The starting design was an antibody Fv modelled against a DUF2251 domain-containing protein from Pseudomonadota. Its heavy chain (HC) lay across the target's strands, while its light chain (LC) reached neighbouring loops.

Target: MNEIFESAVRSAGDLAGVFEYDGETGYFYLYEVDADSGDKIADVIWIFSGQPDFSQSDVSVRWDSSQRTVGLLIGTVLWAAFDPGSKQKFGGDYRSDGAPNIPNEVICQFTHRQ

Starting design: VH: QVQLQQSGAELMNPGASVKISCKSTGYYSQFYNTEWVKQRPGHGLEWMGEINRLTRKTNHNEKFKGKAIFTADASSNTAYMELSSLTSEDSAVYYCARENLPKSVKAAYWGQGTLVTVSA VL: DVLMTQTPLSLPVSLGDQASISCRSSQTLLNSNGNDYLEWYLQKPGQSPKLLIYKASNRFSGVPDRVSGSGSGTDFTLKISRVEAEDLGVYYCFQYFSIPHTFGGGTKLEIK

Here is the predicted structure of the unmutated complex.
């Protein structure tokens, strides 16, 4: 019941955005699918600690239409994102009574699908 | 929480093969590696190798190439290790362990161990 | 292969003592990203190993504050500030910087 996991591998097959809740902490991370050795986590964003007030069905992970940016949505709201090409990351620090700290241009990428 | 359940103890004849299973339940991830570790009675721990659940890519301790084969069934969330051409040197407890990816932890969760005894 | 040397092999203590265990690697475990790829485990008699410390100094979930890890590069230390009965067993360090990954030989923490 407390398991929450969502992921999306981009079309090139080389990177995945991954949300995992390990029973204590929720993370959104960028995973290098083809890495042979070493640390396969390219970057990570802390999302929350403790018990979530959302369920598996509220979580989605998506790449934008250009396959350049991957985002974590909780409900319909973008809470975190990675741009691997520029090595930028956005958001995190989920609060049920808060709003994400993500630039509008990044949010528009996920609301202006083709 | 993550739990790893290994298959039961095995009593084997020399020259035989044995396949040990490691089923992961609880907190779920697609990309984790399963690590395999050997411990002979009264000895320390020895890393044998690993397999990625999704890609099925393996890395071996060279000492165990030809001895151990790693496989995985992603749909059942189960990793396997097959030991071939068993000798008394293979009598040991074999552990599986699983990583926690976001914390970069290699062996975060451990199975209960599988005793393999090879008769003399 | 990276050789991991643990000292002492046996560490007799009284309950309430501080315990200190050394782990030395034959080459650096420090990655250019600033992380040391070293873990510590405790194996109690008849049990599987349990993770205590990851990346040299981070306590894993459920590990009490009296257990700490320190060091970097080639020299690492595990400390227990006040030994309790639940701390008794064999401690292993483990490098996952390079393949093959290797364990130290173990340190048995036991009552005098």
């Amino acid at each position: 019941m407390n398991e929450i996991f969502e992921s999306a591998v981009r079309s090139a097959g080389d990177l995945a955005g991954v949300f995992e809740y390990d029973g204590e902490t929720g993370y959104f991370y960028l995973y290098e699918v083809d890495a042979d050795s070493g640390d396969k986590i390219a970057d990570v964003i802390w999302i929350f600690s403790g018990q979530p007030d959302f369920s598996q069905s509220d979580v989605s992970v998506r790449w934008d239409s250009s396959q350049r940016t991957v985002g974590l949505l909780i409900g319909t709201v973008l809470w975190a994102a990675f741009d691997p090409g520029s090595k930028q990351k956005f958001g995190g620090d989920y609060r049920s009574d808060g709003a994400p700290n993500i630039p509008n241009e990044v949010i528009c990428q996920f609301t202006h699908r083709q | 929480q993550v739990q790893l359940q290994q298959s039961g103890a095995e009593l084997m004849n020399p020259g035989a093969s044995v396949k040990i299973s490691c089923k992961s339940t609880g907190y779920y991830s697609q990309f984790y590696n399963t690590e395999w570790v050997k411990q002979r009675p009264g000895h320390g721990l020895e890393w044998m190798g690993e397999i990625n659940r999704l890609t099925r890519k393996t890395n071996h301790n060279e000492k165990f190439k030809g001895k151990a084969i790693f496989t995985a069934d992603a749909s059942s969330n189960t990793a396997y290790m097959e030991l071939s051409s068993l000798t008394s040197e293979d009598s040991a407890v074999y552990y599986c362990a699983r990583e926690n990816l976001p914390k970069s932890v290699k062996a975060a969760y451990w199975g209960q161990g599988t005793l393999v005894t090879v008769s003399a | 292969d990276v050789l991991m040397t643990q000292t002492p092999l046996s560490l007799p203590v009284s309950l309430g003592d501080q315990a200190s265990i050394s782990c030395r690697s034959s080459q650096t475990l420090l990655n250019s990203n600033g992380n040391d790829y070293l873990e510590w485990y405790l194996q109690k008699p008849g049990q599987s190993p349990k993770l205590l410390i990851y990346k040299a100094s981070n306590r894993f979930s459920g590990v009490p504050d009296r257990v700490s890890g320190s060091g970097s590069g080639t020299d690492f230390t595990l400390k227990i500030s006040r030994v309790e009965a639940e701390d008794l067993g064999v401690y292993y360090c483990f490098q996952y910087f390079s393949i093959p990954h290797t364990f130290g030989g173990g340190t048995k923490l036991e009552i005098k």

Residues are numbered sequentially along each chain, not by an antibody scheme. Every structure and outcome here was computed, and none was measured at the bench.

HC F31 rested on a largely nonpolar patch of the target, and HC L101 and P102 lay against target tyrosines. Around them, HC Y27 and S29 hydrogen-bonded to target E20, HC K103 paired with target D22, and HC K57 with target D36.

## Variant 1: HC Y28K

HC Y28, in CDR-H1, only grazed target F5. With Y28K, the binder was predicted to bind about as avidly as before. The lysine brushed target E3 and F5, suggesting a peripheral position with little need for a ring. The starting design remained the working design.

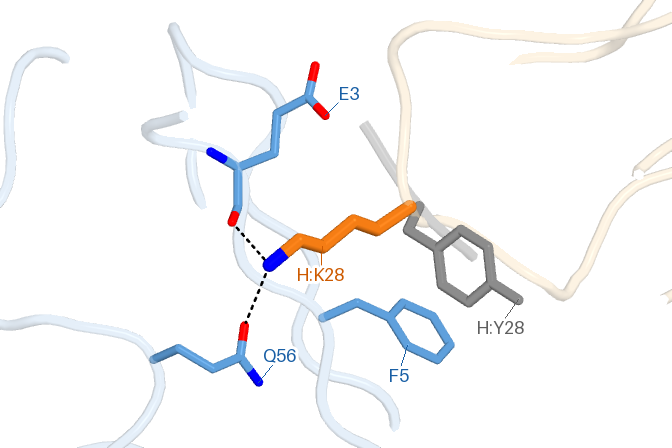
HC Y28K near target E3, F5 and Q56, with the old side chain gray, the new one orange and target residues blue. Here and below, any dashes link polar atoms that lie close in one sampled model; the description keeps to bonds found in a majority of the models.

## Variant 2: HC K57Y

HC K57, in CDR-H2, packed against target D36 and formed a salt bridge with it. With K57Y in place, modelled engagement was far worse, and the substitution was dropped. No reliable pose emerged. Tyrosine lacks the positive charge and may also have been too bulky beside this acidic loop.

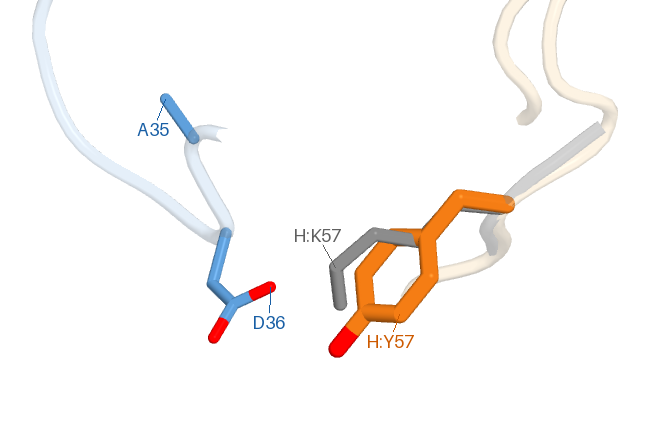
HC K57Y, overlaid on the earlier pose, with target A35 and D36.

## Variant 3: HC L101A

HC L101, in CDR-H3, nestled against target Y29, Y31 and I41. For L101A, predicted binding fell sharply. The complex could not be modelled with confidence, probably because alanine was too short to fill this hydrophobic site. Leucine stayed.

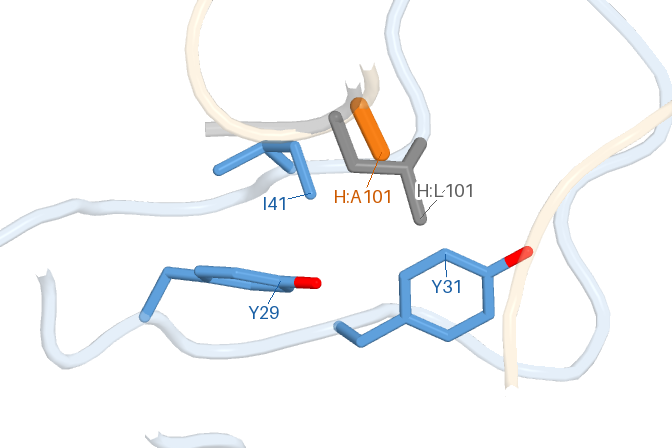
HC L101A with target Y29, Y31 and I41.

## Variant 4: HC S104T

HC S104, in CDR-H3, lightly touched target D39 and I41. With S104T, the binder was expected to bind much as before. Threonine found no lasting contact, while HC F31 lost its packing on target A16 and HC K57 its packing on target D36. The extra methyl apparently offered nothing and was not kept.

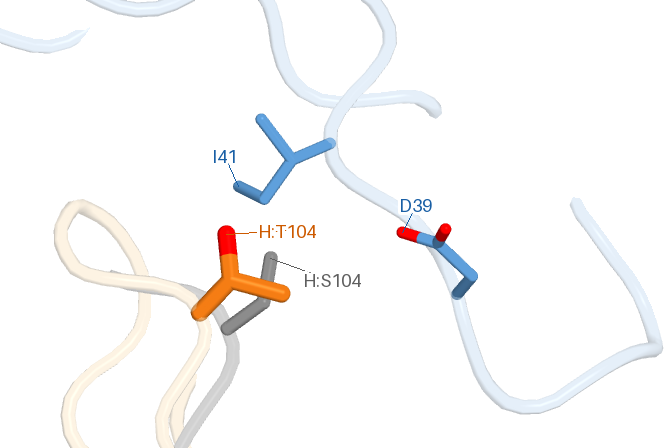
HC S104T with target D39 and I41.

## Variant 5: LC Y96N

LC Y96, in CDR-L3, had no stable contact with the target. With Y96N in place, predicted engagement improved, and this became the working design.

The asparagine made no stable contact either, but the heavy chain's contacts shifted. HC Y32 gained packing and a hydrogen bond with target E20, and HC L54 packed on target V33. HC S29 lost its bond to E20, HC Y27 its packing on target D22, and HC Q30 its packing on target F5. The benefit was presumably indirect, perhaps from the loops settling differently.

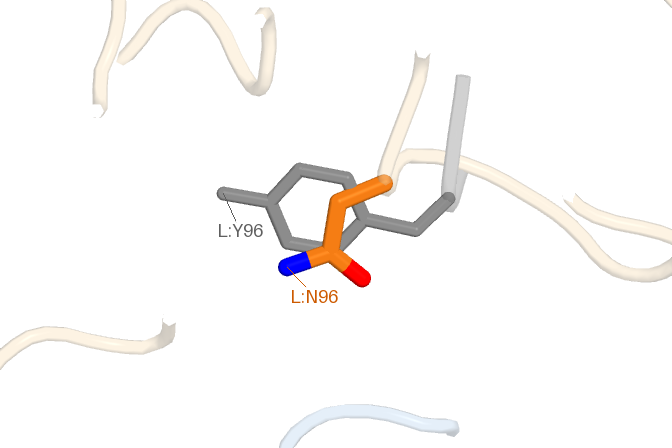
HC-paired light chain substitution LC Y96N, with no target residue close enough to draw.

## Variant 6: LC H101R

LC H101, also in CDR-L3, made no consistent target contact. For H101R, computed binding became far worse, and histidine was retained. There was no trustworthy pose, and the contacts do not explain why. A long, charged arginine may have disturbed the binder's own loop packing.

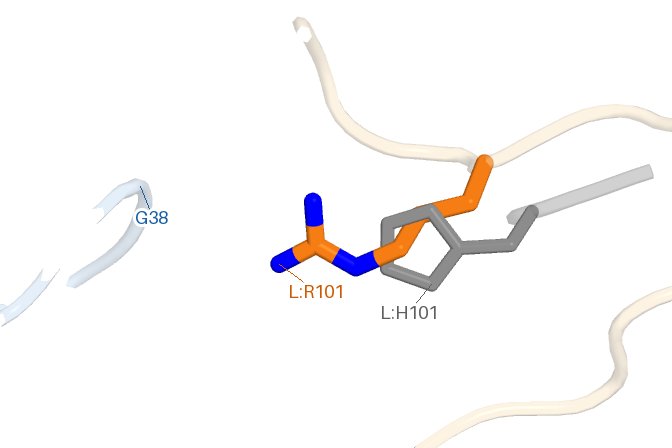
LC H101R near target G38.

## Variant 7: HC N52D + L101F

HC N52, in CDR-H2, hydrogen-bonded to target Y31, which HC L101 also contacted along with target Y29 and I41. With N52D + L101F, the binder was predicted to bind far less avidly, and both were discarded. No convincing pose was found. Aspartate brought negative charge toward an acidic target, and phenylalanine may have crowded the leucine's site; either could be responsible.

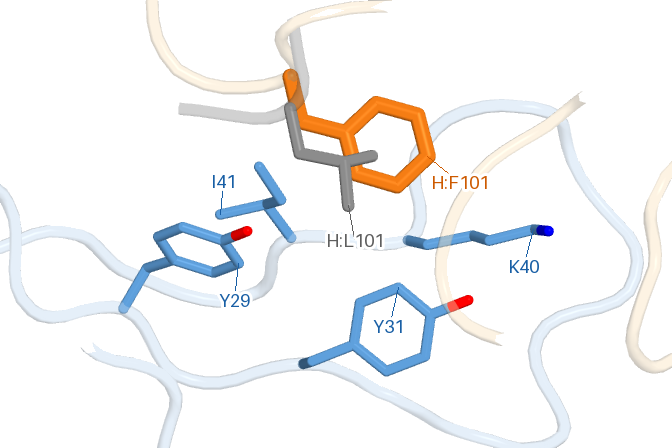
HC L101F with target Y29, Y31, K40 and I41.

## Variant 8: LC Y37W

LC Y37, in CDR-L1, had initially contacted target D39 but no longer did so steadily in the working design. With Y37W in place, the target was engaged about equally well in the model. Tryptophan also lacked a stable contact, so the larger ring seemed to add nothing. Tyrosine stayed.

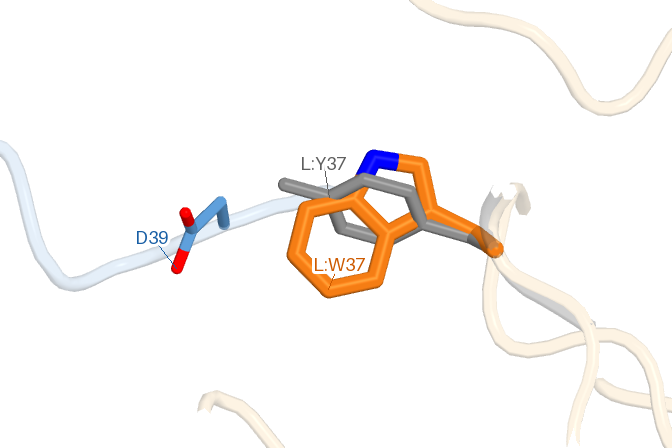
LC Y37W near target D39, with the old binder overlaid on the new pose.

## Variant 9: HC F31L + LC S61A

HC F31 packed against target F5, S7, V9, A16, V18 and Y31, with a backbone hydrogen bond to Y31. LC S61, in CDR-L2, hydrogen-bonded to target E24. For F31L + S61A, predicted binding dropped steeply, and the pair was rejected. The pose became uncertain. Leucine probably covered the broad patch less well, but alanine also removed a hydroxyl, and the effects cannot be separated.

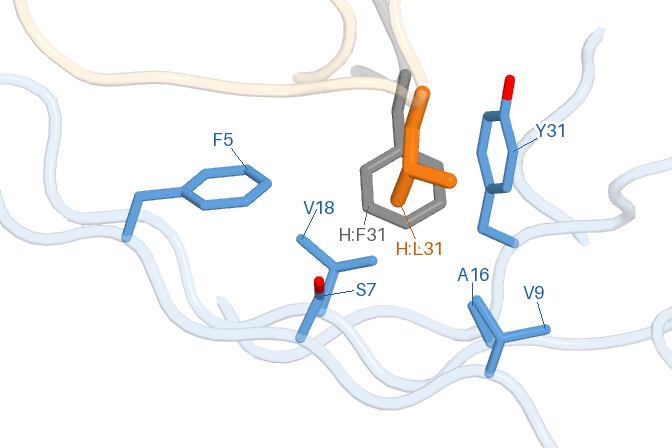
HC F31L with target F5, S7, V9, A16, V18 and Y31.

## Variant 10: HC Y28E + Y32I

HC Y28 skimmed target F5, while HC Y32 packed against and hydrogen-bonded to target E20. With Y28E + Y32I, the binder was expected to bind much less avidly, so neither was kept. No dependable pose resulted. Isoleucine cannot make tyrosine's side-chain bond, and glutamate may have been repelled by nearby target acids. Position 28's tolerance of lysine does not clear the opposite charge of blame.

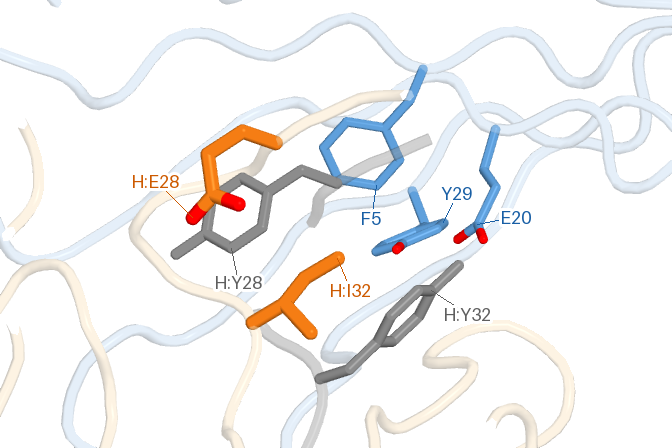
HC Y28E + Y32I with target F5, E20 and Y29.

## Variant 11: HC N100K

HC N100, in CDR-H3, made only glancing contact with target D22. With N100K in place, modelled engagement was better, and the substitution joined the working design.

The lysine formed a salt bridge with D22, while HC K103 lost its own. HC P102 gained packing on target I41 and V44, and HC Q30 regained target F5, although HC Y32 let go of target E20. Reaching D22 from position 100 may have let CDR-H3 sit more snugly.

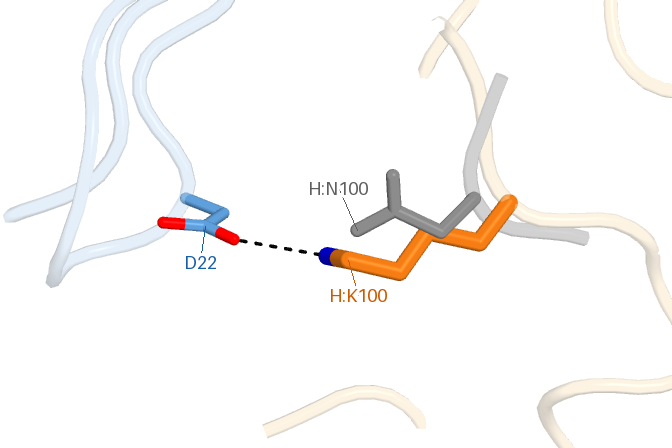
HC N100K with target D22.

## Variant 12: HC S29N + K103A

HC S29, in CDR-H1, packed on target F5, and HC K103 now merely brushed target Y27. For S29N + K103A, predicted binding improved, and both were carried forward.

HC N29 kept the F5 contact and hydrogen-bonded to target E20, while HC A103 had no stable contact. HC Y32 regained its bond to E20, HC N33 bonded to target K40, and HC Y27 packed on F5 as HC Q30 loosened. Asparagine's longer reach and the removal of a largely idle lysine are both plausible causes, but neither was tested alone.

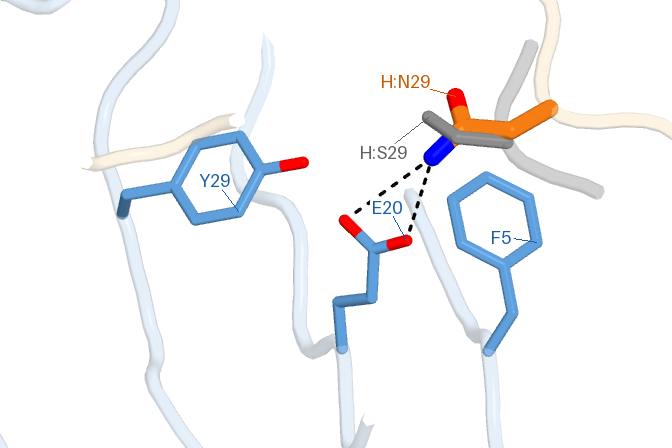
HC S29N with target F5, E20 and Y29.

## Variant 13: HC N52K

HC N52 still hydrogen-bonded to target Y31. With N52K, the binder was predicted to bind less avidly, and asparagine stayed. The lysine instead bonded to the backbone of target D34 and A35 and formed a salt bridge with target D36, which HC N59 and LC I99 also newly contacted. These gains apparently did not repay the lost Y31 bond, suggesting that a short, neutral side chain fitted better.

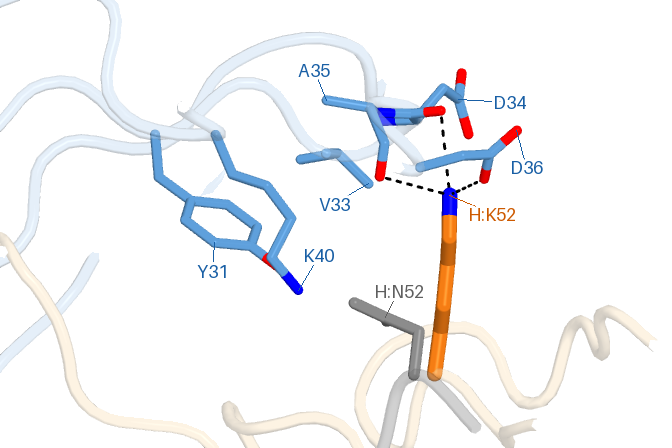
HC N52K with target Y31, V33, D34, A35, D36 and K40.

## Variant 14: LC N31S

LC N31, in CDR-L1, had no lasting target contact. With N31S in place, computed engagement matched the working design's. Serine likewise stayed clear of the target, which probably explains the indifference. It was not adopted.

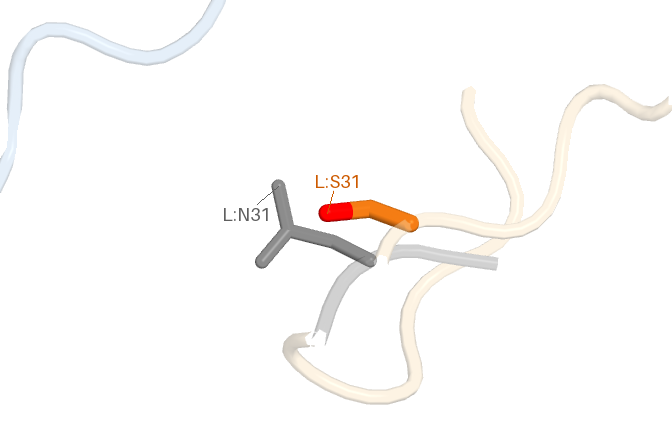
LC N31S, with no target residue close enough to draw.

## Variant 15: HC Q30D

HC Q30, in CDR-H1, grazed target F5 and S7. For Q30D, predicted binding stayed about where it was. Aspartate brushed only F5, and HC Y32 gained packing on target E20. This marginal position seemed to tolerate an acid, but glutamine was retained.

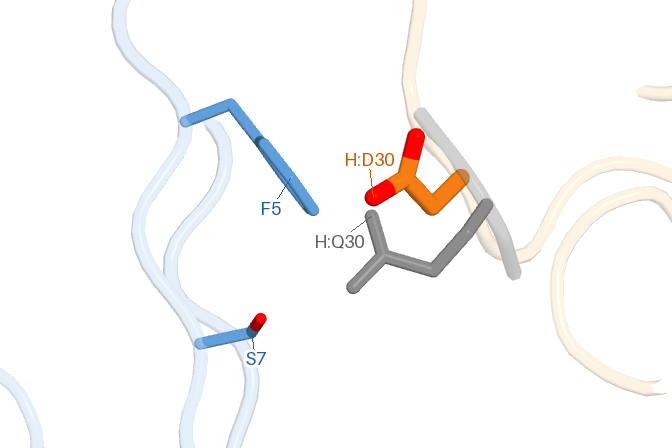
HC Q30D with target F5 and S7.

## Variant 16: HC V105T + LC Y37F

HC V105, in CDR-H3, had no stable target contact, whereas LC Y37 was again packing against and hydrogen-bonding to target D39. With V105T + Y37F, the binder was expected to bind less avidly, and the pair was dropped. Threonine remained uninvolved. Phenylalanine packed on target G38 and D39 without the hydrogen bond, and HC K57 gained a salt bridge with target D34. The missing hydroxyl is a likely cause, though an indirect effect of V105T cannot be excluded.

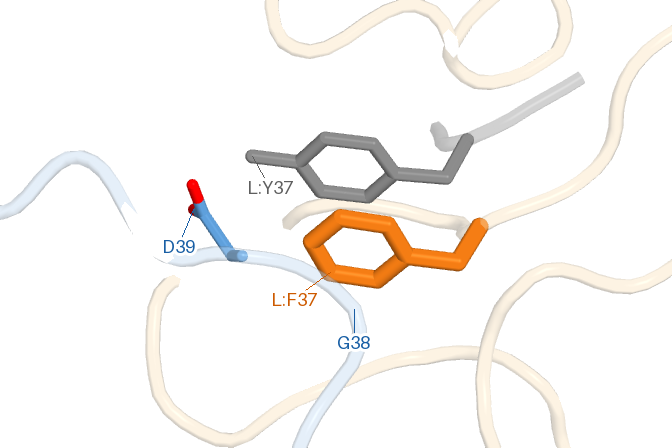
LC Y37F with target G38 and D39.

## What the target wants

The best design was variant 12, carrying HC S29N + N100K + K103A and LC Y96N. Its interface was modelled with confidence, and it was predicted to bind far better than the starting design.

Final design: VH: QVQLQQSGAELMNPGASVKISCKSTGYYNQFYNTEWVKQRPGHGLEWMGEINRLTRKTNHNEKFKGKAIFTADASSNTAYMELSSLTSEDSAVYYCAREKLPASVKAAYWGQGTLVTVSA VL: DVLMTQTPLSLPVSLGDQASISCRSSQTLLNSNGNDYLEWYLQKPGQSPKLLIYKASNRFSGVPDRVSGSGSGTDFTLKISRVEAEDLGVYYCFQNFSIPHTFGGGTKLEIK

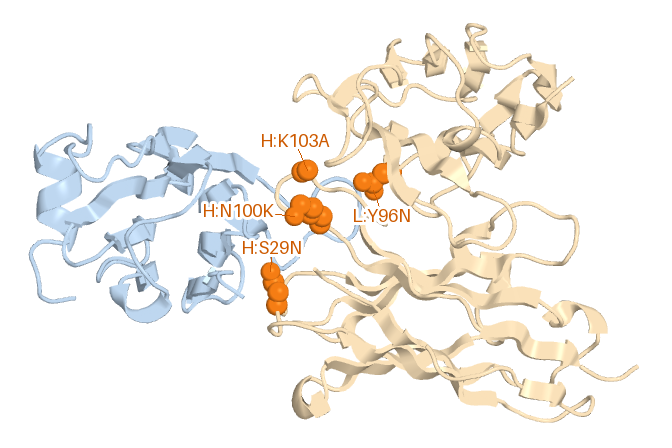
The final complex, with the target pale blue, the binder pale orange and side chains that differ from the start as orange spheres.

The predictions favor a hydrophobic centre on the target's strands: phenylalanine at HC 31 over the patch around target F5 and V18, leucine at HC 101 against target Y29, Y31 and I41, and proline beside it at HC 102.

Around that centre, they favor well-placed polar partners. Target E20 takes hydrogen bonds from HC Y27, N29 and Y32, and target Y31 from the compact HC N52. Target D22 pairs with HC K100, target D39 with LC Y37, LC K55 and HC S104, and target K40 with HC E99 and N33. Away from direct contact, asparagine is preferred over tyrosine at LC 96.

The predictions argue against alanine at HC 101, tyrosine at HC 57, arginine at LC 101 and lysine at HC 52, the last showing that a new salt bridge need not help this largely acidic target bind. Paired substitutions also counsel caution in replacing HC F31, HC Y32 or the hydroxyl of LC Y37.